Shaping a minibinder against a ribonuclease P protein

A surface that mixes arginines with exposed aromatic rings and prolines poses a double problem: a binder must accommodate positive charge while covering the nonpolar patches beside it. The target here, the ribonuclease P protein component from an Acidobacteriaceae bacterium, presented such a surface.

Target sequence: MVPLPPPHAKSRRVLRPPEFRQIYQTGIRMTSRYFTAFCLRESGSDPSRFGYTVPKAVGKAVERNRIRRRMKEAVRSRASSIPNDWAVVFNPRRSALDAPFEELCREVGRIFARCNAS

Starting minibinder, 75 residues: QLRGEIRIRVDFRARSERAADEAFIAFMANVEDALDRLGADNPDYRLVFRPTERRSGDDPALYDVRLEATIRPPQ

Predicted complex (target, then binder):
Amino acid sequence: MVPLPPPHAKSRRVLRPPEFRQIYQTGIRMTSRYFTAFCLRESGSDPSRFGYTVPKAVGKAVERNRIRRRMKEAVRSRASSIPNDWAVVFNPRRSALDAPFEELCREVGRIFARCNAS
Amino acid sequence: QLRGEIRIRVDFRARSERAADEAFIAFMANVEDALDRLGADNPDYRLVFRPTERRSGDDPALYDVRLEATIRPPQ
């Protein structure tokens, strides 16, 4: 018999709508040719959290889903380079759709390096 | 050359917080596009919404929404 996990084991990783609003309005805005990032330092020792908003004007749903997936992969590749206590929301531009993946990763790394140096 | 700050303000009613959020996201995207054309940067964004005071007798759950962008000259 396998015991069930505790009922409140769900993660704080998912950013909720009020948290997106706070990050957009009070976070540090950093730009790339592929996206805008909004970075807010949170108190604590929790792992950094990430959000993704692909505006509808960027493209069709299939294109927006592809951009979202590419952004998540680029962030995963560089997640070790940002310290704990950050919440970062990425708003990709249409240019992210066909960006060379290594360039997308490099730009994410640049954003995270600025967070690390602050 | 731009000497002062520019403020862009949109006031409207939304039927839900989600609708206000979607409008805010679209607003920011539009401002980013305009700034790319002008070569300006560093906008500050603000979203304020609250339930409309005329709840009795009006459509239910309407929100008064304000979207703002403040664009300052480059340093």
């Amino acid at each position: 018999m396998v015991p069930l996990p505790p009922p409140h084991a769900k993660s704080r990783r998912v950013l909720r709508p009020p948290e997106f609003r706070q990050i957009y309005q009070t976070g540090i805005r950093m730009t790339s040719r592929y996206f805008t990032a909004f970075c807010l330092r949170e108190s604590g020792s929790d792992p950094s959290r990430f959000g993704y908003t692909v505006p509808k004007a960027v493209g069709k749903a299939v294109e927006r889903n592809r951009i979202r997936r590419r952004m998540k992969e680029a962030v995963r590749s560089r997640a070790s380079s940002i310290p704990n206590d950050w919440a970062v929301v990425f708003n990709p531009r249409r240019s992210a759709l066909d960006a060379p993946f290594e360039e997308l990763c490099r730009e994410v790394g640049r954003i995270f390096a600025r967070c690390n140096a602050s | 050359q731009l000497r002062g700050e520019i403020r862009i303000r949109v006031d409207f009613r939304a039927r839900s917080e989600r609708a206000a959020d979607e409008a805010f996201i679209a607003f920011m995207a539009n401002v980013e596009d305009a700034l790319d054309r002008l070569g300006a940067d560093n906008p500050d964004y603000r979203l304020v919404f609250r339930p409309t005071e005329r709840r009795s007798g009006d459509d239910p759950a309407l929100y008064d929404v304000r979207l703002e962008a403040t664009i300052r000259p480059p340093q």

All structures and binding outcomes described here were predicted by a model, and none was measured. In each round a script made two mutations in the template, meaning the best binder so far. Paired mutations share one outcome, so the reasons offered are inferences.

1. The first round made L47I+P51E in the binder's second strand. L47 had rested against target R21 and formed a backbone hydrogen bond to target Q25, while P51 had no regular partner. The mutant ranked far lower and was dropped. The binder shifted, placing I47 on target R29 and E51 in a salt bridge with target R21. Contacts lost elsewhere, including binder E17's salt bridge to that arginine, may have outweighed these gains.

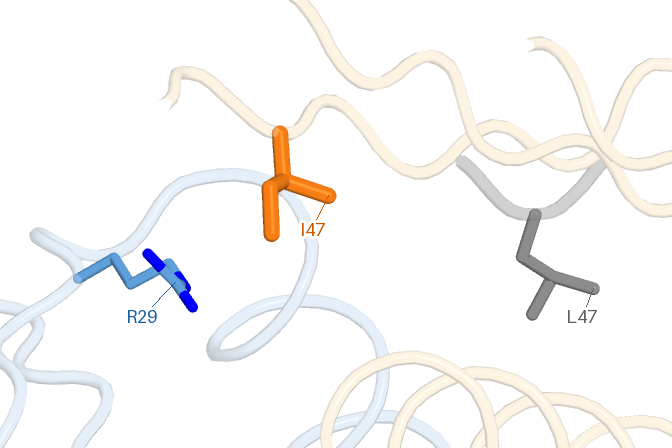
L47I near target R29, with the old binder overlaid on the new pose; close-ups show old side chains gray, new ones orange and target residues blue. Only one of the repeated predictions is pictured each time, with dashes for its possible hydrogen bonds; only those that persist from model to model count as bonds in the text.

2. M28V+E32L altered the first helix, where M28 had touched target Y24 and E32 had paired with target R29. Predicted affinity increased, and this design became the template. In a shifted pose, V28 still met target Y24, and L32 lay against target T36, F38 and N91. Covering this uncharged patch of sheet with leucine was plausibly worth more than an exposed salt bridge, although the smaller V28 may also have helped the helix settle.

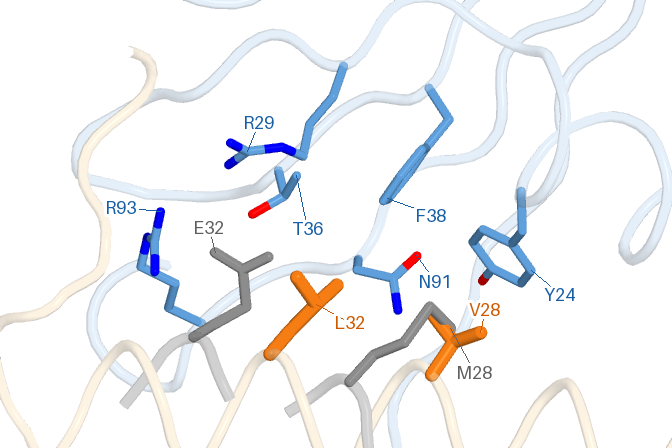
M28V+E32L among target Y24, R29, T36, F38, N91 and R93.

3. F24G+F49I replaced two aromatic rings: F24 had leaned on target R21 and Y24, and F49 on target F38. The pair was predicted to weaken binding greatly and was discarded. Neither replacement kept a steady contact. Lost nonpolar burial was the likely cause, and glycine may also have loosened the helix.

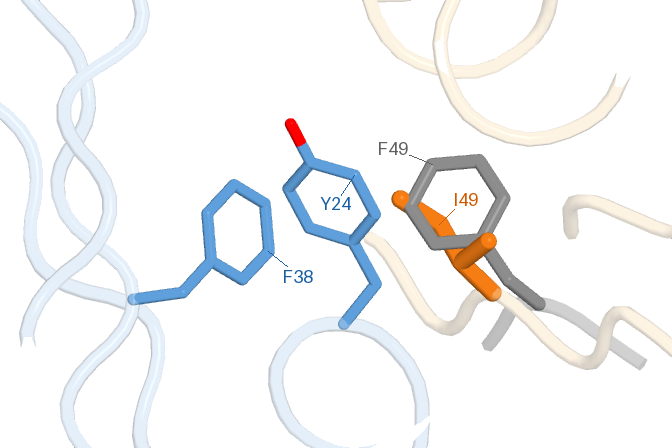
F49I with target Y24 and F38.

4. Before D21N+R37L, binder D21 had touched target P17 and P18 and formed a salt bridge with target R21, while R37 had grazed target A57. The ranking hardly moved, and the template stayed. N21 retained only target P17, whereas binder L37 and D33 both reached target R94. Either the original salt bridge mattered little or the new contacts offset its loss.

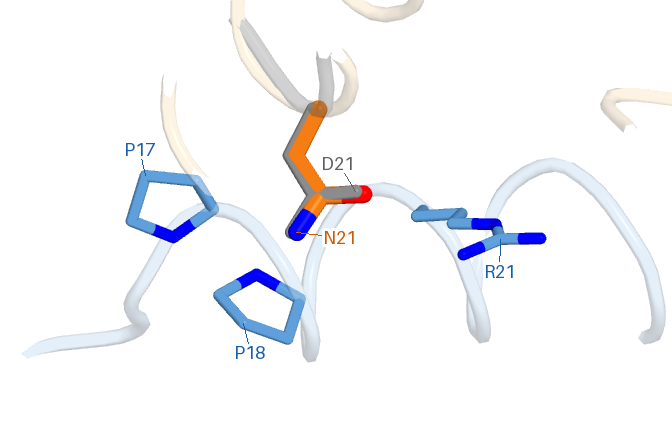
D21N beside target P17, P18 and R21.

5. A29G+D33Y changed helix residues that had lain against target P55 and just reached target A57, respectively. By the model, this design was more likely to bind, and it became the template. G29 only skimmed target P55 and N91, but Y33 covered target A57 and V58, and binder D41 gained hydrogen bonds to target T36 and R93. An aromatic ring probably suited the alanine and valine better than a carboxylate had, while glycine may have allowed a closer approach.

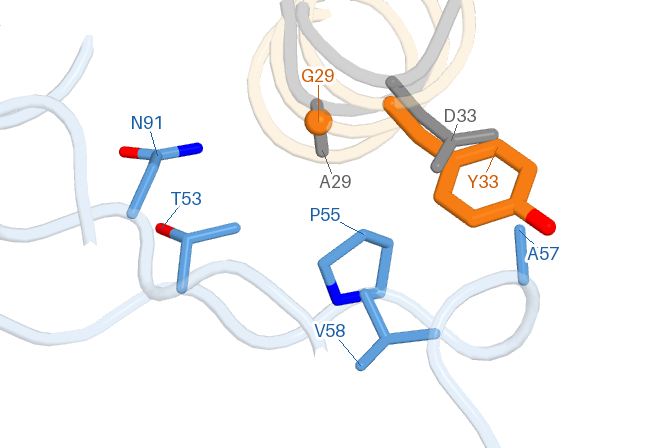
A29G+D33Y with target T53, P55, A57, V58 and N91.

6. In R18V+D21S, the outgoing R18 had brushed target P17, and D21 had touched that proline while pairing with target R21. The mutations were predicted to be harmless but brought no gain, so they were not kept. V18 remained peripheral, and S21 contacted target P17 and P18 and hydrogen-bonded to target R21. Binder E53 took up a salt bridge with that arginine, perhaps compensating for the missing aspartate.

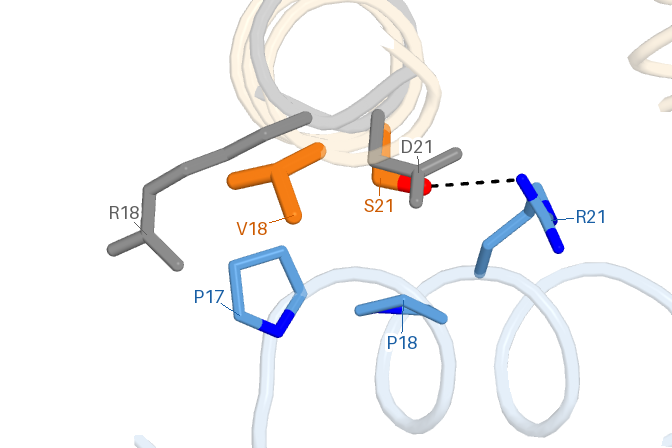
R18V+D21S near target P17, P18 and R21.

7. L47T+F49M returned to the strand, where L47 had met target R29 and F49 target F38. Predicted affinity decreased sharply, leaving the template unchanged. T47 scarcely reached target Q25, M49 lay against target R21, and binder D41 lost links to target R29, T36 and R93. The original hydrophobic pair may have positioned both the strand and the preceding loop.

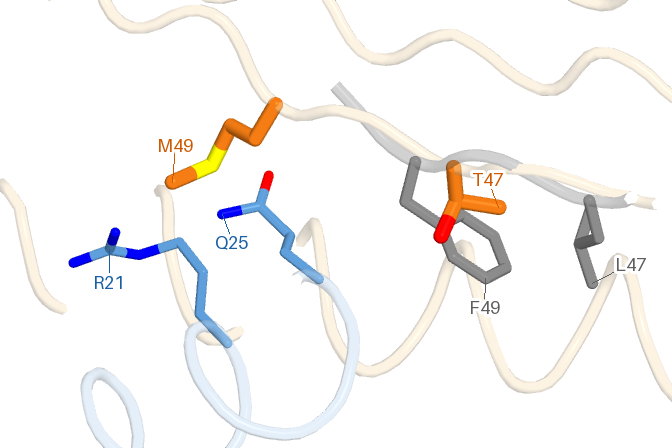
L47T+F49M near target R21 and Q25, with the old binder overlaid on the new pose.

8. F24Q+I25V changed neighbours in the helix. F24 had contacted target R21 and Y24, and I25 had nestled among target P17, F20, Y24 and T53. The design ranked much lower and was set aside. Q24 kept the ring's partners, while V25 lost target Y24. Similar contacts can conceal different chemistry: a polar amide and a shorter branched chain probably buried less nonpolar surface.

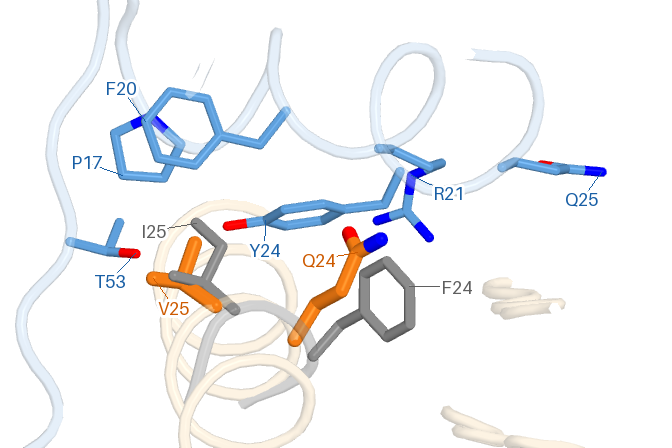
F24Q+I25V among target P17, F20, R21, Y24, Q25 and T53.

9. R18M+N30E involved residues at the rim, R18 just touching target P17 and N30 skirting target P55 and A57. The pair was predicted to be harmful and was not adopted. M18 settled against target P17, E30 remained marginal near target K56, and binder P51 lost contact with target R21. These small changes did not clearly explain the result.

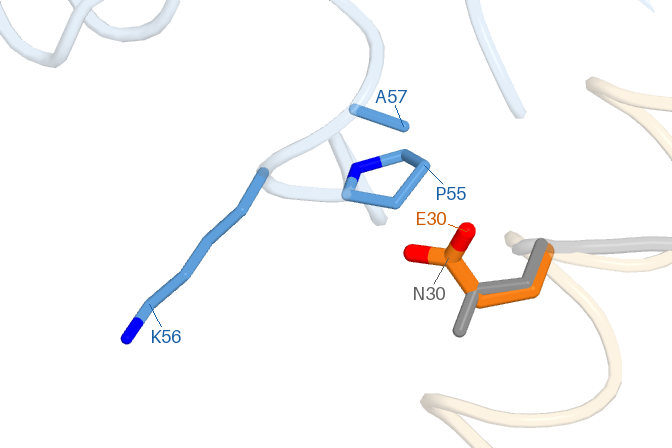
N30E beside target P55, K56 and A57.

10. D21S+P43I combined a helix mutation with one in the loop. D21 had engaged target P17 and R21, and P43 had rested on target T31. This design ranked lower, so the template stood. S21 again hydrogen-bonded to target R21, but I43 found no steady partner, and binder D41 lost links to target R29, T36 and R93. Since serine had been tolerated in round 6, suspicion fell on losing the proline, whose rigidity may have organised the loop.

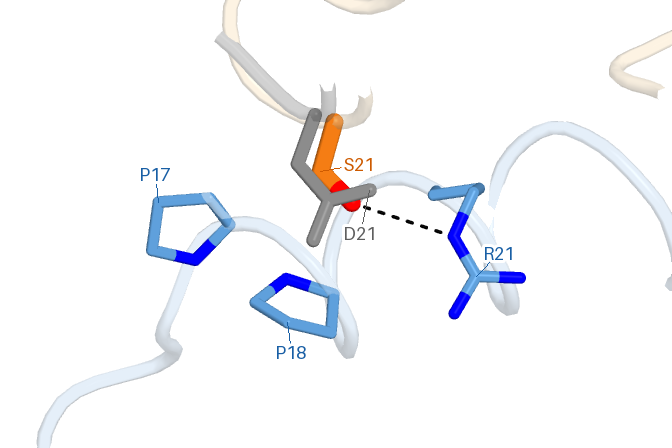
D21S with target P17, P18 and R21.

11. R18E+P43F replaced the arginine at the edge of target P17 and the proline lying on target T31. The model judged the mutant less likely to bind, and it was dropped. E18 touched target P17 and F43 met target R29, but binder D41 lost its bonds to target R29 and T36, and binder L32 left that threonine. Again, replacing proline seemed to disturb the loop.

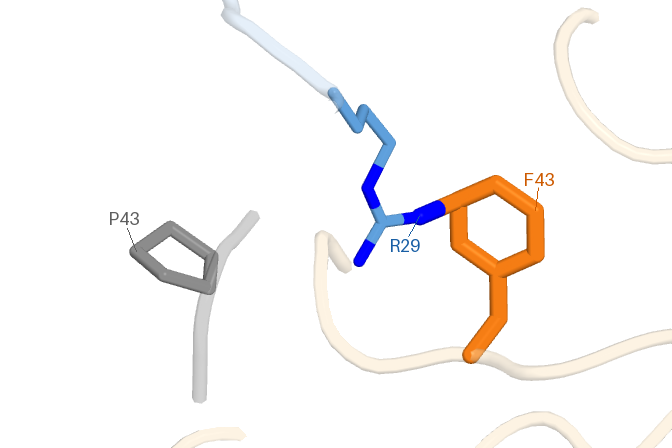
P43F near target R29, with the old binder overlaid on the new pose.

12. With I25N+N30V, the residues replaced were I25, seated among target P17, F20, Y24 and T53, and N30, lightly touching target P55 and A57. Predicted affinity decreased, and the template was retained. N25 hydrogen-bonded to the backbone of target P17 and touched target F20, while V30 had no lasting contact. The hydrogen bond apparently did not repay the cost of putting an amide in a largely nonpolar hollow.

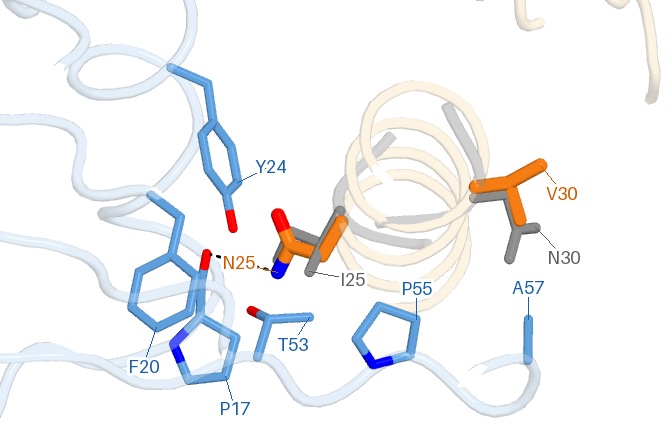
I25N+N30V with target P17, F20, Y24, T53, P55 and A57.

13. L47I+P51E repeated the mutations of round 1 on the current template, where L47 had contacted target R29 and P51 target R21 and Q25. This time they were predicted to strengthen binding, and the design became the template. I47 stayed on target R29, E51 made a backbone hydrogen bond to target Q25, and binder Y33 bonded to the backbone of target A57, although binder R54 came near the like-charged target R21. Replacing proline frees a backbone NH, which may have helped here. The reversal suggested that the pair's value depended on the pose set by the intervening helix mutations.

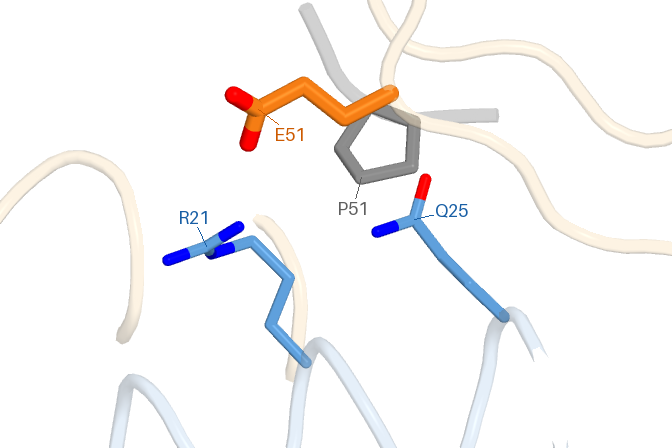
P51E beside target R21 and Q25.

14. L32K+D41N changed the leucine covering target T36, F38 and N91, along with the aspartate that bridged target R29 and R93 and hydrogen-bonded to target T36. The mutant ranked far lower and was rejected. The model could not place it reliably, so no new contacts could be read. Adding a positive charge and removing a negative one probably suited this arginine-flanked patch poorly.

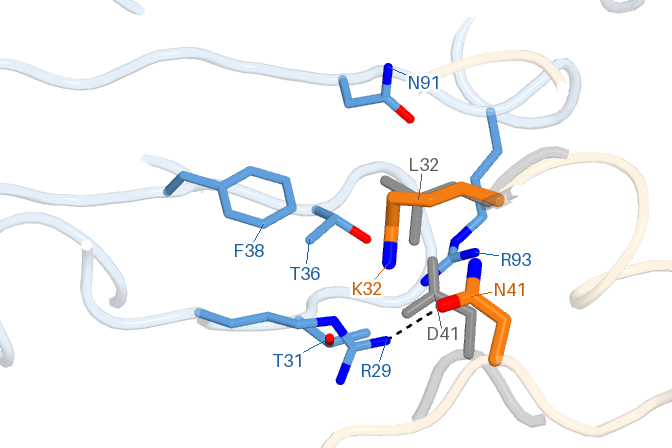
L32K+D41N with target R29, T31, T36, F38, N91 and R93.

15. D21E+V28I enlarged each side chain by one carbon. D21 had touched target P17 and P18 and paired with target R21, and V28 had met target Y24. The mutations were predicted to be very harmful and were not kept. E21 preserved the salt bridge and I28 the tyrosine contact, yet backbone hydrogen bonds from binder D41 to target R93 and binder E51 to target Q25 disappeared. Extra bulk under the helix may have unseated the loop and strand.

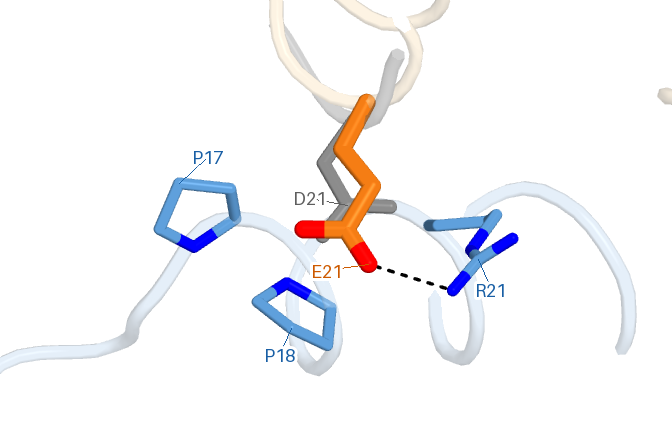
D21E near target P17, P18 and R21.

16. E22I+R50M exchanged charged residues for nonpolar ones, where E22 had lain against target P17 and R50 had grazed target Q25. Predicted affinity was essentially unchanged, and the template remained. I22 and M50 made only glancing contact with the same partners, suggesting that neither position contributed much.

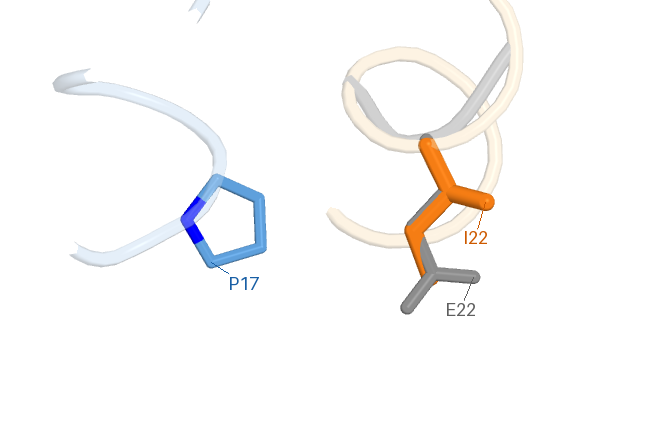
E22I beside target P17.

17. D21E+F49Y lengthened the acid facing target P17, P18 and R21 and added a hydroxyl to the ring on target F38. By the model, the design was far less likely to bind, and it was discarded. E21 kept the prolines but lost the salt bridge, and Y49 left target F38, making a backbone hydrogen bond to target Q25. The backbone bonds lost in round 15 vanished again, so glutamate was a plausible contributor, as was the lost aromatic contact.

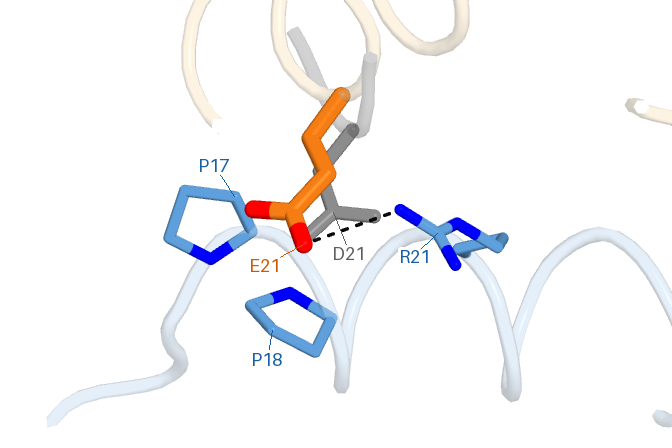
D21E with target P17, P18 and R21.

18. F49A+R54Q removed the ring touching target F38 and the positive charge close to target R21. Predicted affinity decreased steeply, so the template was kept. A49 only brushed target R21 and Q25, Q54 had no steady partner, and binder D41 lost links to target R29, T36 and R93. Any relief of repulsion was probably overwhelmed by losing phenylalanine, in keeping with every other replacement of F49.

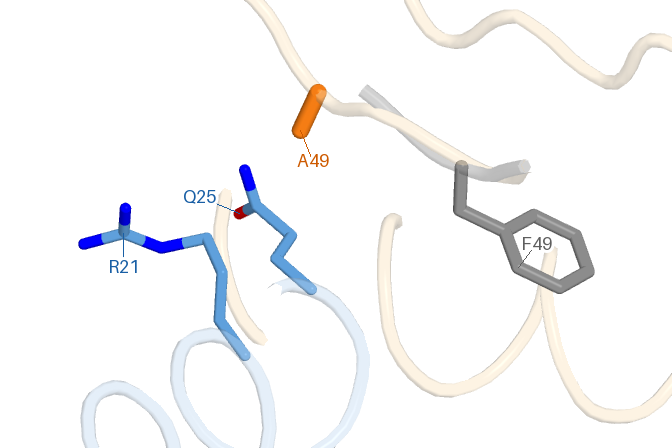
F49A near target R21 and Q25, with the old binder overlaid on the new pose.

19. D21L+D41Q neutralised two aspartates: D21 had paired with target R21 beside the prolines, and D41 had tied together target R29, T36 and R93. The pair was predicted to weaken binding and was not adopted. L21 lay against target P17, P18 and R21, while Q41 held only target R93. Because neutral residues had been tolerated at binder position 21, the reduced network at position 41 seemed the likelier cause, though leucine's bulk may also have mattered.

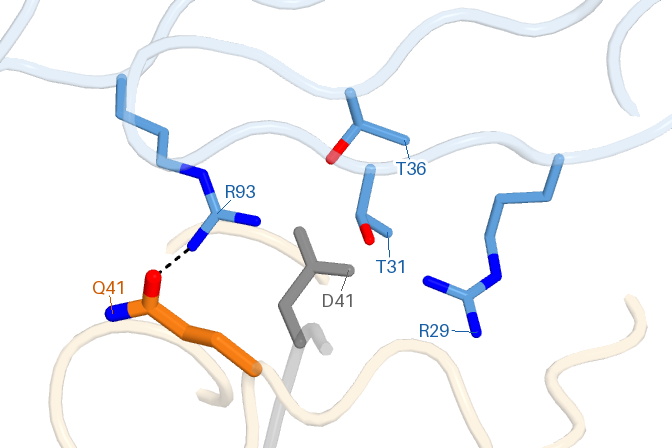
D41Q among target R29, T31, T36 and R93.

The best design was the template from round 13, carrying M28V+A29G+E32L+D33Y+L47I+P51E. It ranked far higher than the starting binder, and its interface was predicted with confidence.

Final sequence: QLRGEIRIRVDFRARSERAADEAFIAFVGNVLYALDRLGADNPDYRIVFRETERRSGDDPALYDVRLEATIRPPQ

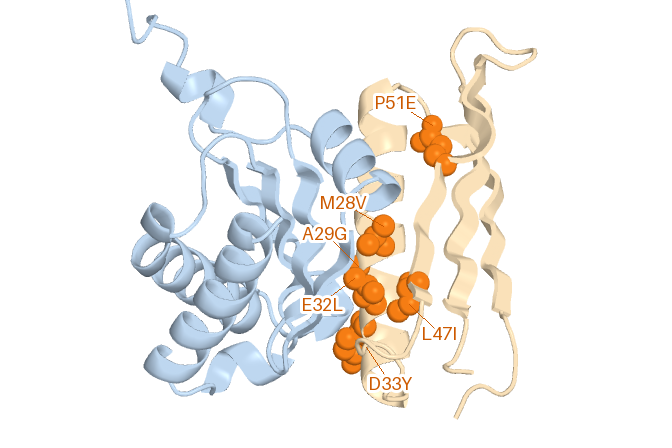
The final complex, with the target pale blue, the binder pale orange and side chains that differ from the start as orange spheres.

For this target, the predictions favored a helix with a well-fitted nonpolar face: F24 against target R21 and Y24, I25 among target P17, F20, Y24 and T53, L32 over target T36, F38 and N91, and Y33 on target A57 and V58, with compact V28 and G29 between them. In the binder's strand they favored F49 on target F38 and, once the helix mutations were in place, I47 together with E51. In its loop they favored the acidic D41 between target R29 and R93, apparently supported by P43.

Binder positions 22 and 50 appeared tolerant, and position 21 accepted the short polar side chains of aspartate, asparagine and serine. With the caution that all mutations came in pairs, the predictions argued against glutamate at 21, smaller or more polar residues at 24 and 25, lysine at 32, loss of the charge at 41, and replacement of binder P43 or F49.